The target is a PIN domain-containing protein from Acinetobacter, and the sequence shown may cover only one domain of it.

Target sequence: MIITIDANILVAFFDDNAFDKGFIQFCKVNNVQQVIIPAPAMSEFLSRDSAERFQFIQSKKRIASIVSFDEKAAYITAGMAEDYYKNKLEIPKQKVKVDLQILGIAIANKSNFILTRDNDFKSYIDHLKLRIGIKTISDLQIIDDLFE

The binder is a helical minibinder of 93 residues.

Starting design: SSITPEDVKKKLLAVFKEYGFTVSEELLNTIANYIAEGDIGAYQQALVDIWDLYEENKKKNPEKITLEKLREVLAAVKQIYKDVREDKRRRNQ

The two are predicted to dock like this:
């Protein structure tokens, strides 16, 4: 299983250690082979309150790979972008640009699903009929709910 | 006038041979079937598989298999995909 995580998931793990620990346990139990942090998502996460967030990213390098928007991801993204702008949704253009790059990285690296709190990703996947799954933190049934 | 998976497979094999890519029958069929489906999700899976094929061929023959040849292969594959999509669009009108 290969999972791509979005910036809002990094924020959720940073803000609440229980979600972070629960995700690590989920990866162990489900034999997750790779966790991908797209470089654009990391850039967004690090744009605020940087000292502690830099330390947090460094702590994640043991379990996650930081993956760039490379030529392979660019070929994947270009096809999506072409289709998207033929029948676009009501989402700001600059947001769409970054979101499709994140999806391109995820697909190029064989991710089974994207983990995100952003409903726009569901909209892109459904609208474009992309062959990638989407989950939120609650869909993982992280173990902390069982102890509360 | 219809573009079949077998038509796609023949074109795809010719492209791979032109640029020196060795491909198994199984992988060729997988990529051809994806492209023949004519949707972006299948096309993306085909691109991922072609990139993997390139990396394997480059390991075996690094002096002859180049990124520039891969780019030519990808351009040709995109045209095959576009032709399939246009064919399906015409048949649905």
């Amino acid at each position: 299983m290969i999972i791509t995580i979005d910036a809002n998931i990094l924020v959720a793990f940073f803000d609440d250690n229980a979600f972070d620990k629960g995700f690590i346990q989920f990866c162990k139990v489900n034999n997750v082979q790779q966790v991908i942090i797209p470089a654009p998502a990391m850039s967004e996460f690090l744009s605020r309150d940087s000292a502690e967030r830099f330390q947090f990213i460094q702590s994640k390098k043991r379990i996650a790979s930081i993956v760039s928007f490379d030529e392979k991801a660019a070929y994947i993204t270009a096809g999506m972008a072409e289709d998207y702008y033929k029948n676009k949704l009501e989402i700001p253009k600059q947001k769409v640009k970054v979101d499709l790059q994140i999806l391109g990285i995820a697909i190029a690296n064989k991710s089974n699903f994207i983990l995100t709190r952003d409903n726009d990703f569901k909209s892109y996947i459904d609208h474009l009929k992309l062959r990638i799954g989407i989950k939120t933190i609650s869909d993982l049934q992280i173990i902390d709910d069982l102890f509360e | 006038s219809s573009i079949t998976p077998e038509d796609v497979k023949k074109k795809l094999l010719a492209v791979f041979k032109e640029y020196g890519f060795t491909v198994s029958e199984e992988l060729l069929n997988t990529i051809a079937n994806y492209i023949a489906e004519g949707d972006i999700g299948a096309y993306q899976q085909a691109l991922v598989d072609i990139w993997d094929l390139y990396e394997e061929n480059k390991k075996k023959n690094p002096e002859k298999i180049t990124l520039e040849k891969l780019r030519e292969v990808l351009a040709a594959v995109k045209q095959i995909y576009k032709d399939v999509r246009e064919d399906k669009r015409r048949r649905n009108q």

The site combines a helical surface on the target, running from E71 to K86, with a patch around I107 and K110 and the segment from L128 to R131. None of the binders described here has been made or assayed, so all structures and effects on binding are computed.

In the starting design, binder helix 3 lays I40, Q44, L47 and W51 against target Y75, I76, G79 and their neighbors. Binder E37 and D39 pair with target R131, and binder D52 with target K110. From helix 4, binder R71, K78 and R85 form salt bridges to target E71, E82 and D83, respectively. All substitutions are in the binder.

## Variant 1

I40S/K78H is predicted to strengthen binding relative to the starting design. In helix 3, I40 rested against target G79, whereas the small, polar S40 hydrogen-bonds to target D83 and contacts target L128. In helix 4, H78 replaces the lysine's salt bridge to target E82 with a hydrogen bond. Binder G41 also gains a backbone-to-backbone hydrogen bond with target L128, suggesting a closer fit, although neither substitution can be credited alone. Both are carried forward in the best design so far.

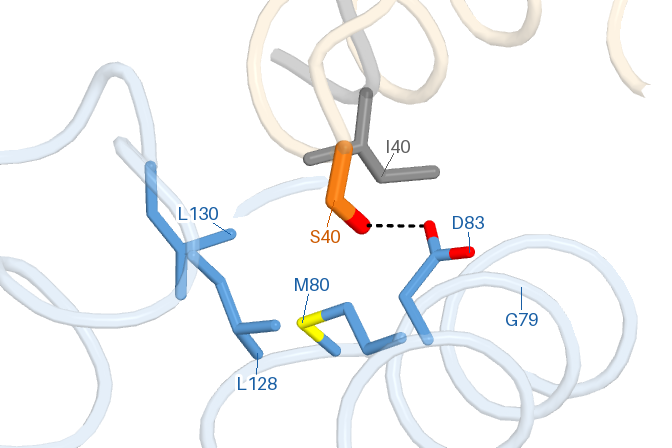
I40S near target G79, D83 and L128, with the old side chain in gray, the new one in orange and target residues in blue. Each close-up shows one of several predicted models, with close polar atoms joined by dashes; the text follows the consensus of the predictions, so the two can differ.

## Variant 2

With D39L/Q45E, computed binding goes down sharply. D39, in the loop before helix 3, touched target K129 and formed a salt bridge with target R131; leucine makes no lasting contact. E45 lies against target R131 as the glutamine did. Removing a carboxylate from this basic patch is the likelier cause.

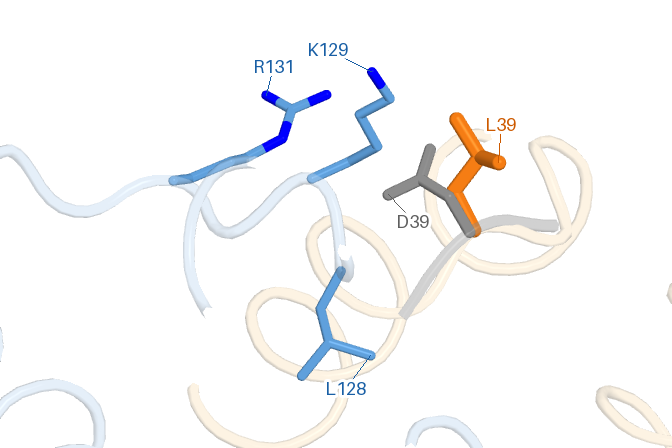
D39L beside target L128, K129 and R131.

## Variant 3

E37S/I50V/E68D scores far below the best design so far. Serine at 37, in helix 2, gives up the salt bridge to target R131, and binder D39 switches from that arginine to target K129. Positions 50 and 68 make no persistent target contact before or after. The lost pairing with target R131 probably matters, though effects within the binder cannot be excluded.

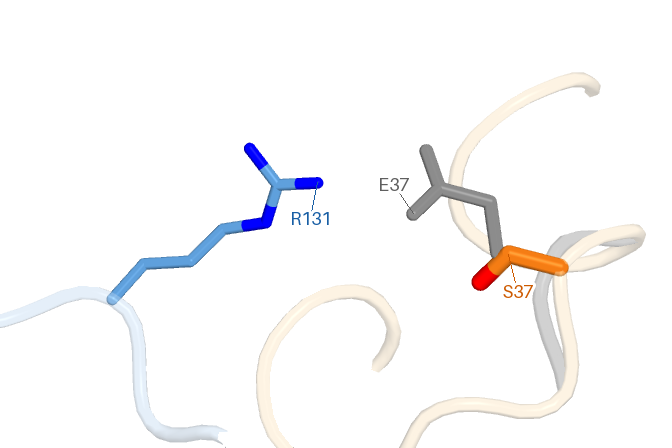
E37S and target R131.

## Variant 4

E37D/Q44R is predicted to diminish binding greatly. The shorter D37 keeps the salt bridge to target R131. Q44 lay against target I76 and M80, while R44 stays on M80 and reaches the target's G79 backbone and D83 side chain. Binder S40 loses its hold on target D83, so the long arginine may displace an existing interaction in making its own.

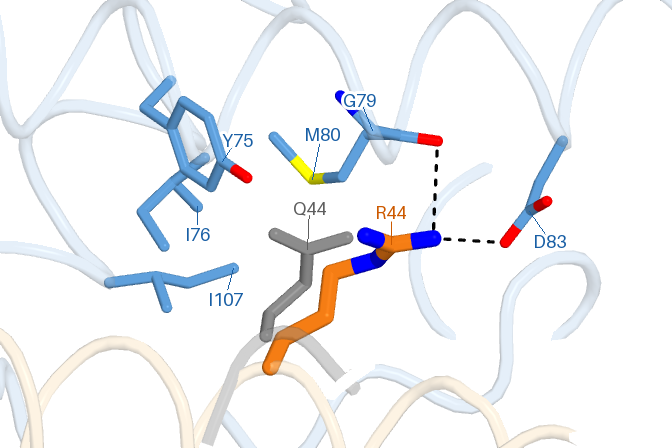
Q44R among target I76, G79, M80 and D83.

## Variant 5

The charge reversals E37R/R71E are predicted to weaken binding. Each turns a salt bridge into a like-charge approach: binder R37 sits near target R131, and binder E71 near target E71. Binder D39 also loses its pairing with target R131. Repulsion is a plausible explanation at either position.

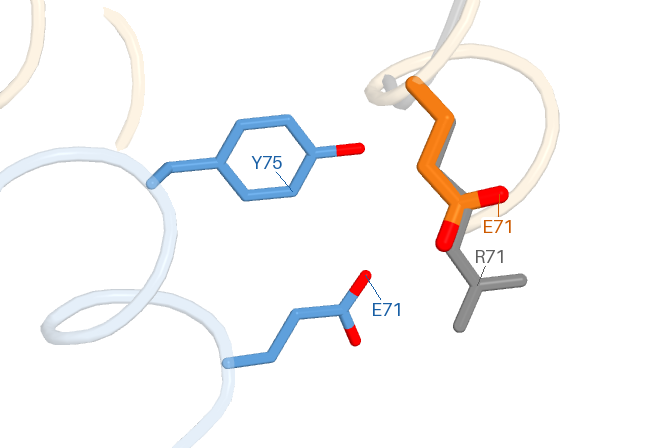
Binder R71E near target E71 and Y75.

## Variant 6

Y43N/Q45D/R71H lowers computed binding substantially. N43 loses the tyrosine's marginal contact with target G79. D45 adds a salt bridge to target R131, but binder D39 loses its own. H71 touches target Y75 and offers target E71 a hydrogen bond in place of a salt bridge. The new acid appears only to exchange partners for the target arginine, while charge pairing on helix 4 erodes.

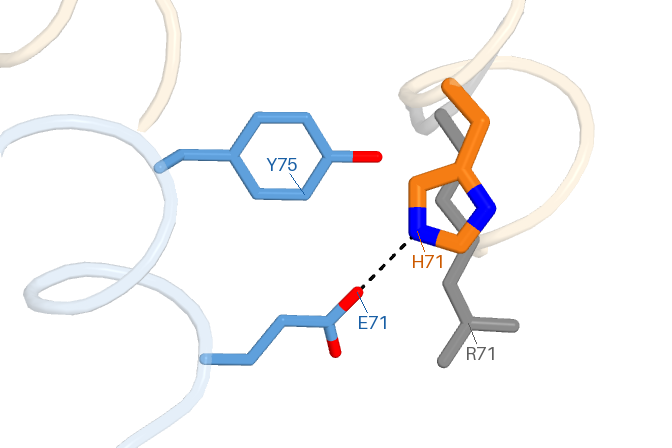
R71H with target E71 and Y75.

## Variant 7

A42K/R71F/R85Q is predicted to be very harmful. A42 grazed target K129 and R131; the lysine makes no stable contact, and binder E37 and D39 both lose their salt bridges to target R131. A positive charge may be disruptive beside this basic loop. F71 lies against target E71 and Y75 without pairing charges, and Q85 trades a salt bridge to target D83 for hydrogen bonds to target D83 and K86. The individual effects are not separable.

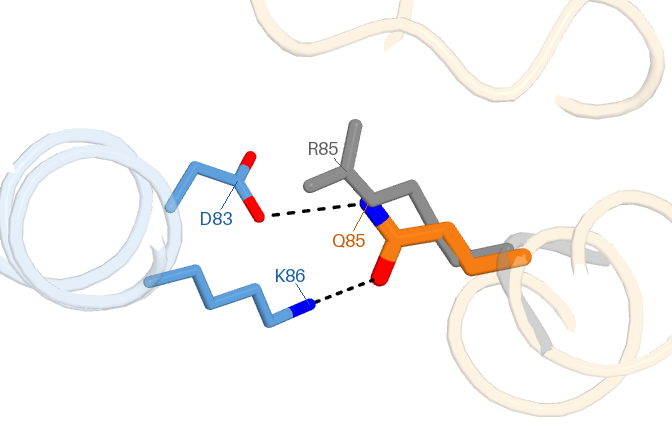
R85Q facing target D83 and K86.

## Variant 8

Computed binding falls steeply with V48S/L74S/Y81H. V48 covered target I107 and K110, whereas S48 contacts target I76 and hydrogen-bonds to target K72. S74 hydrogen-bonds to target Y75, against which the leucine rested. H81 keeps the tyrosine's hydrogen bond to target D83 but not its packing. The added polar contacts seem a poor exchange for nonpolar surface.

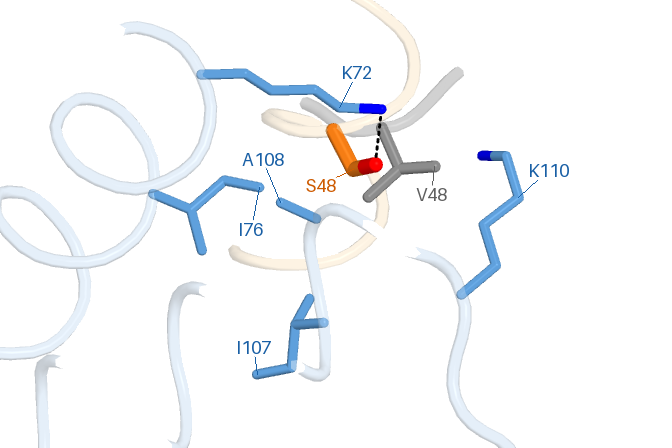
V48S among target K72, I76, I107 and K110.

## Variant 9

G41L/L47A/L67Q scores far below the best design so far. No reliable binding arrangement emerges, so the new contacts are unknown. G41 bonded to the backbone of target L128, L47 lay against target I76, and L67 only brushed target E71. A leucine at 41 may obstruct the close backbone approach, and alanine at 47 would remove hydrophobic contact.

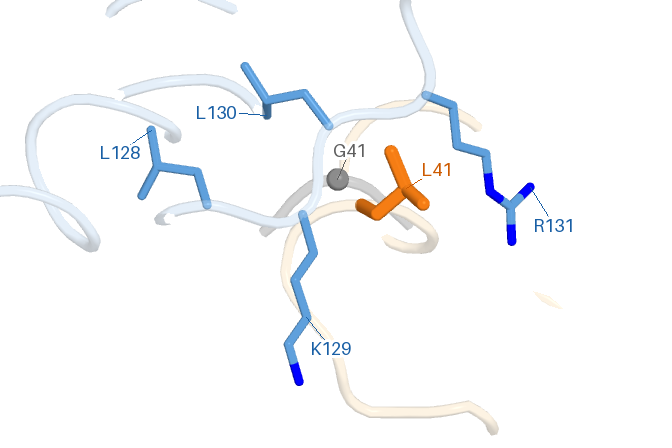
G41L beside the target segment from L128 to R131.

## Variant 10

S40Q/A42Q/Q44Y is predicted to weaken binding severely. Q40 hydrogen-bonds to the backbone of target L128 instead of to target D83, and Q42 leans on target R131. Y44 spreads over target G79, M80 and L130 and bonds to target D83. However, binder G41 loses its backbone hydrogen bond and binder E37 its salt bridge, suggesting that the larger side chains push this end of helix 3 out of place.

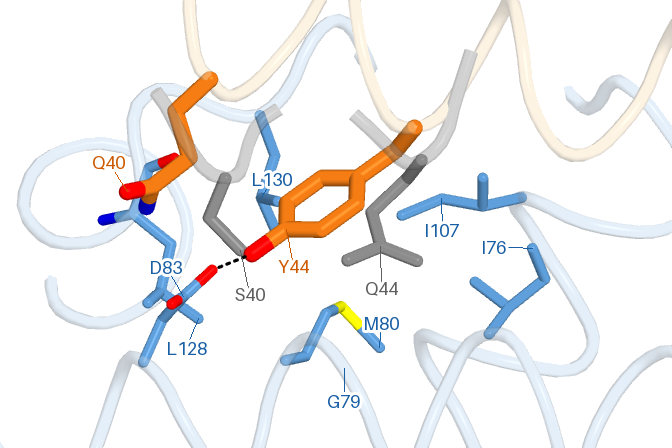
Q44Y and S40Q near target G79, M80, D83, L128 and L130.

## Variant 11

With L47Y/L74Y/R85H, computed binding drops markedly. Y47 contacts target Y75 rather than target I76, and Y74 remains on target Y75 as the leucine did. H85 loses the salt bridge to target D83 with nothing in its place. Aromatic crowding around target Y75 and the disengagement of position 85 may both contribute.

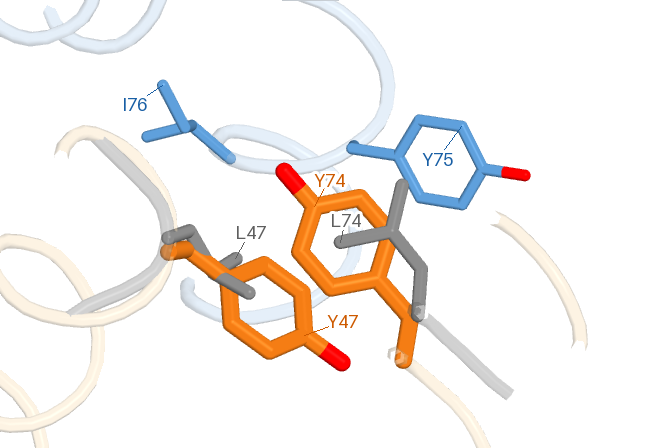
L47Y and L74Y with target Y75 and I76.

## Variant 12

G41Q/W51D/R85K is predicted to diminish binding greatly, and the complex cannot be modelled with confidence. W51 covered target E71, K72 and Y75, a broad surface that a small, charged aspartate is unlikely to match. Glutamine adds bulk at the backbone contact of G41, while lysine preserves the charge that faced target D83. The first two substitutions are the more likely causes.

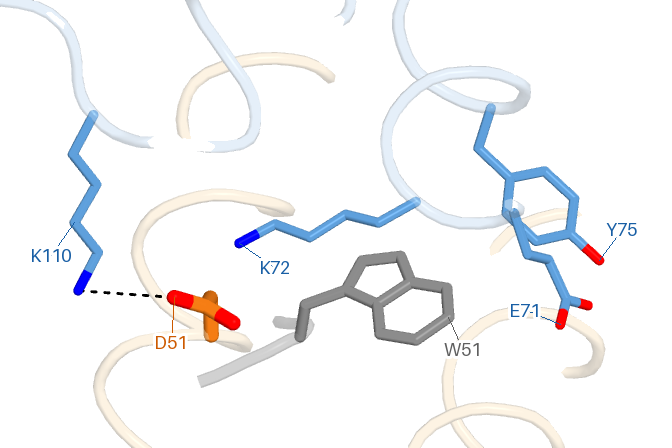
W51D near target E71, K72 and Y75.

## Variant 13

G41D/Y81H/K82D also scores far below the best design so far, with its placement on the target uncertain. Position 41 again acquires a side chain, and position 81 loses the tyrosine that rested on target D83. Binder K82 paired with target E82, albeit close to target K86, so an aspartate there could be repelled by the glutamate. Any of these changes might be responsible.

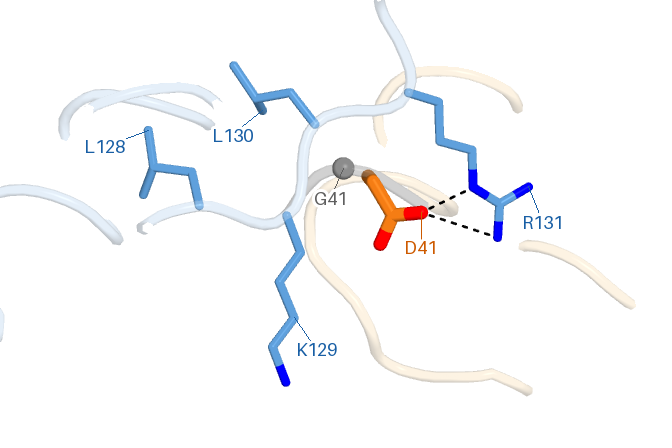
G41D next to target L128, K129, L130 and R131.

## Variant 14

V48Q/L67N/Y81K is predicted to be strongly harmful. Q48 stays on target K110 and replaces nonpolar contact with target I107 by a hydrogen bond to its backbone. N67 bonds to target E71, which the leucine only skimmed. K81 leaves target D83 for target E82, while binder K82 and D39 lose their salt bridges. As in variant 8, new polar contacts apparently fail to make up for the valine and tyrosine.

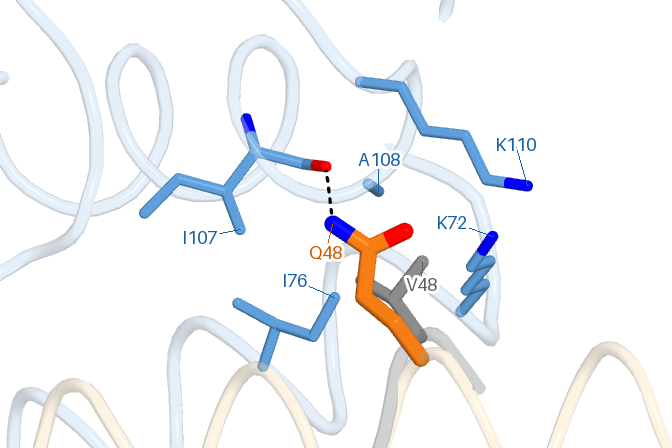
V48Q near target I107, A108 and K110.

## Variant 15

D39E/S40L/Q44F lowers computed binding. L40 and F44 make broad nonpolar contact, including with target M80 and L130, but the serine's hydrogen bond to target D83 and the backbone bond of binder G41 disappear. E39 keeps its charge yet loses target R131 and only grazes target K129. Added hydrophobic bulk seems not to repay these losses.

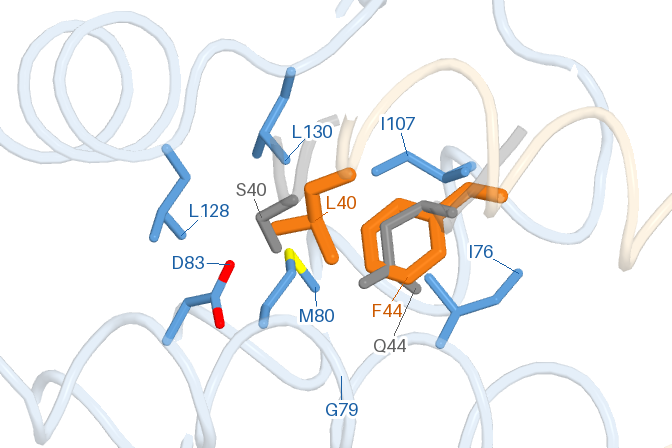
Q44F and S40L among target I76, M80, D83, L128 and L130.

## Variant 16

K17E/Q44A/R85Q is predicted to boost binding. Position 17, in helix 1, has no sustained target contact in either form. A44 only brushes target I76 and I107, where the glutamine lay against target I76 and M80, and binder Y43 now settles on target G79. A smaller residue may let helix 3 seat better, consistent with the poorer variants carrying arginine, tyrosine or phenylalanine at 44.

Q85 replaces the salt bridge to target D83 with hydrogen bonds to target D83 and K86, and a neutral amide plausibly suits these opposite charges. Its presence here suggests that the loss in variant 7 came mainly from the other substitutions. No single change is isolated, and all three are carried forward in the new best design so far.

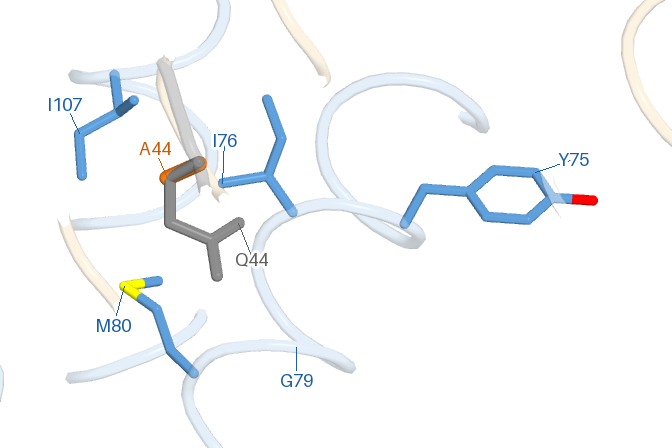
Q44A near target I76, G79, M80 and I107.

## Variant 17

D39G/Q85E is predicted to weaken binding relative to variant 16. Glycine gives up the contacts with target K129 and R131 and only skims target D83. E85 loses the amide's hydrogen bonds and places a negative charge near target D83, which binder Y81 also releases. Both the lost salt bridge and the repulsion are likely to contribute.

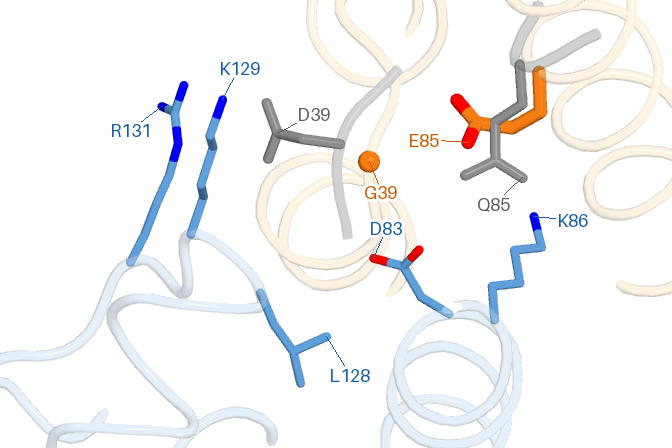
D39G and Q85E with target D83, K86, K129 and R131.

## Variant 18

G41W/W51E scores far below the best design so far and yields no dependable model of the complex. It puts the largest side chain at the backbone contact with target L128 and removes the aromatic ring covering target E71, K72 and Y75. Every variant replacing G41 or W51 has left the binding mode uncertain, although neither position is ever changed alone.

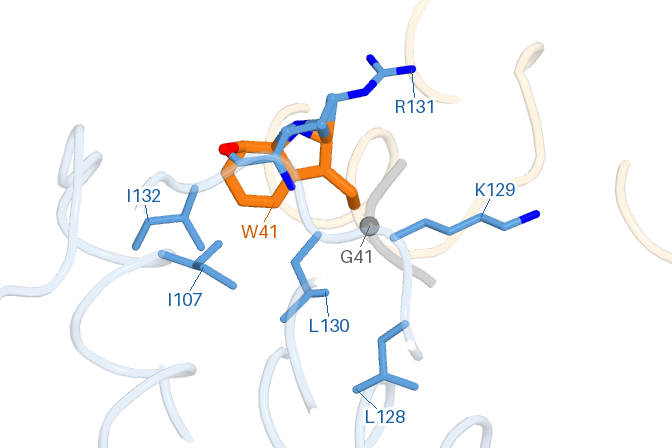
G41W beside target L128, K129, L130 and R131.

## Final design

The best design overall is variant 16, which carries K17E/I40S/Q44A/K78H/R85Q. It scores far above the starting design, and its interface is predicted with confidence.

Final sequence: SSITPEDVKKKLLAVFEEYGFTVSEELLNTIANYIAEGDSGAYAQALVDIWDLYEENKKKNPEKITLEKLREVLAAVHQIYKDVQEDKRRRNQ

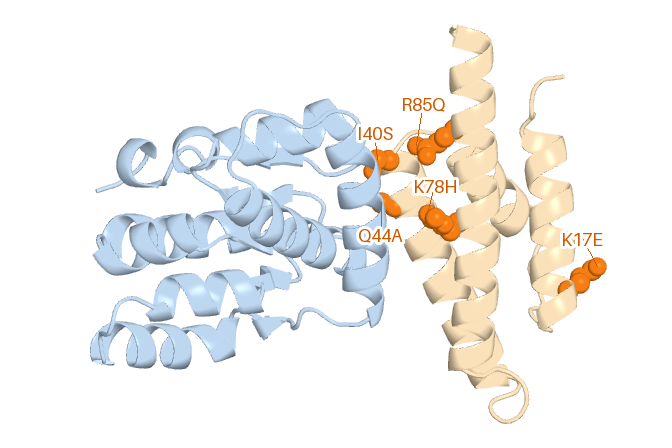
The final complex, with the target in pale blue, the binder in pale orange and side chains that differ from the start as orange spheres.

## What the target favors

Because every variant combines substitutions, preferences at single positions are inferred. The predictions favor small residues at the start of binder helix 3: serine at 40 to bond with target D83, glycine at 41 against the backbone of target L128, and alanine at 42 and 44. Further along, they favor nonpolar cover, with binder L47 and L74 on the target's Y75 and I76 surface, binder V48 on target I107 and K110, and binder W51 across target E71, K72 and Y75.

Around this core, the favored binder keeps E37 and D39 for target R131, D52 for target K110, and R71 for target E71. Binder H78 supplies a hydrogen bond to target E82, binder Y81 rests on and bonds to target D83, and binder Q85 spans target D83 and K86. The predictions argue against bulk at binder positions 40 to 42 and 44, polar replacements in the core, and like charges facing target E71, D83 or R131.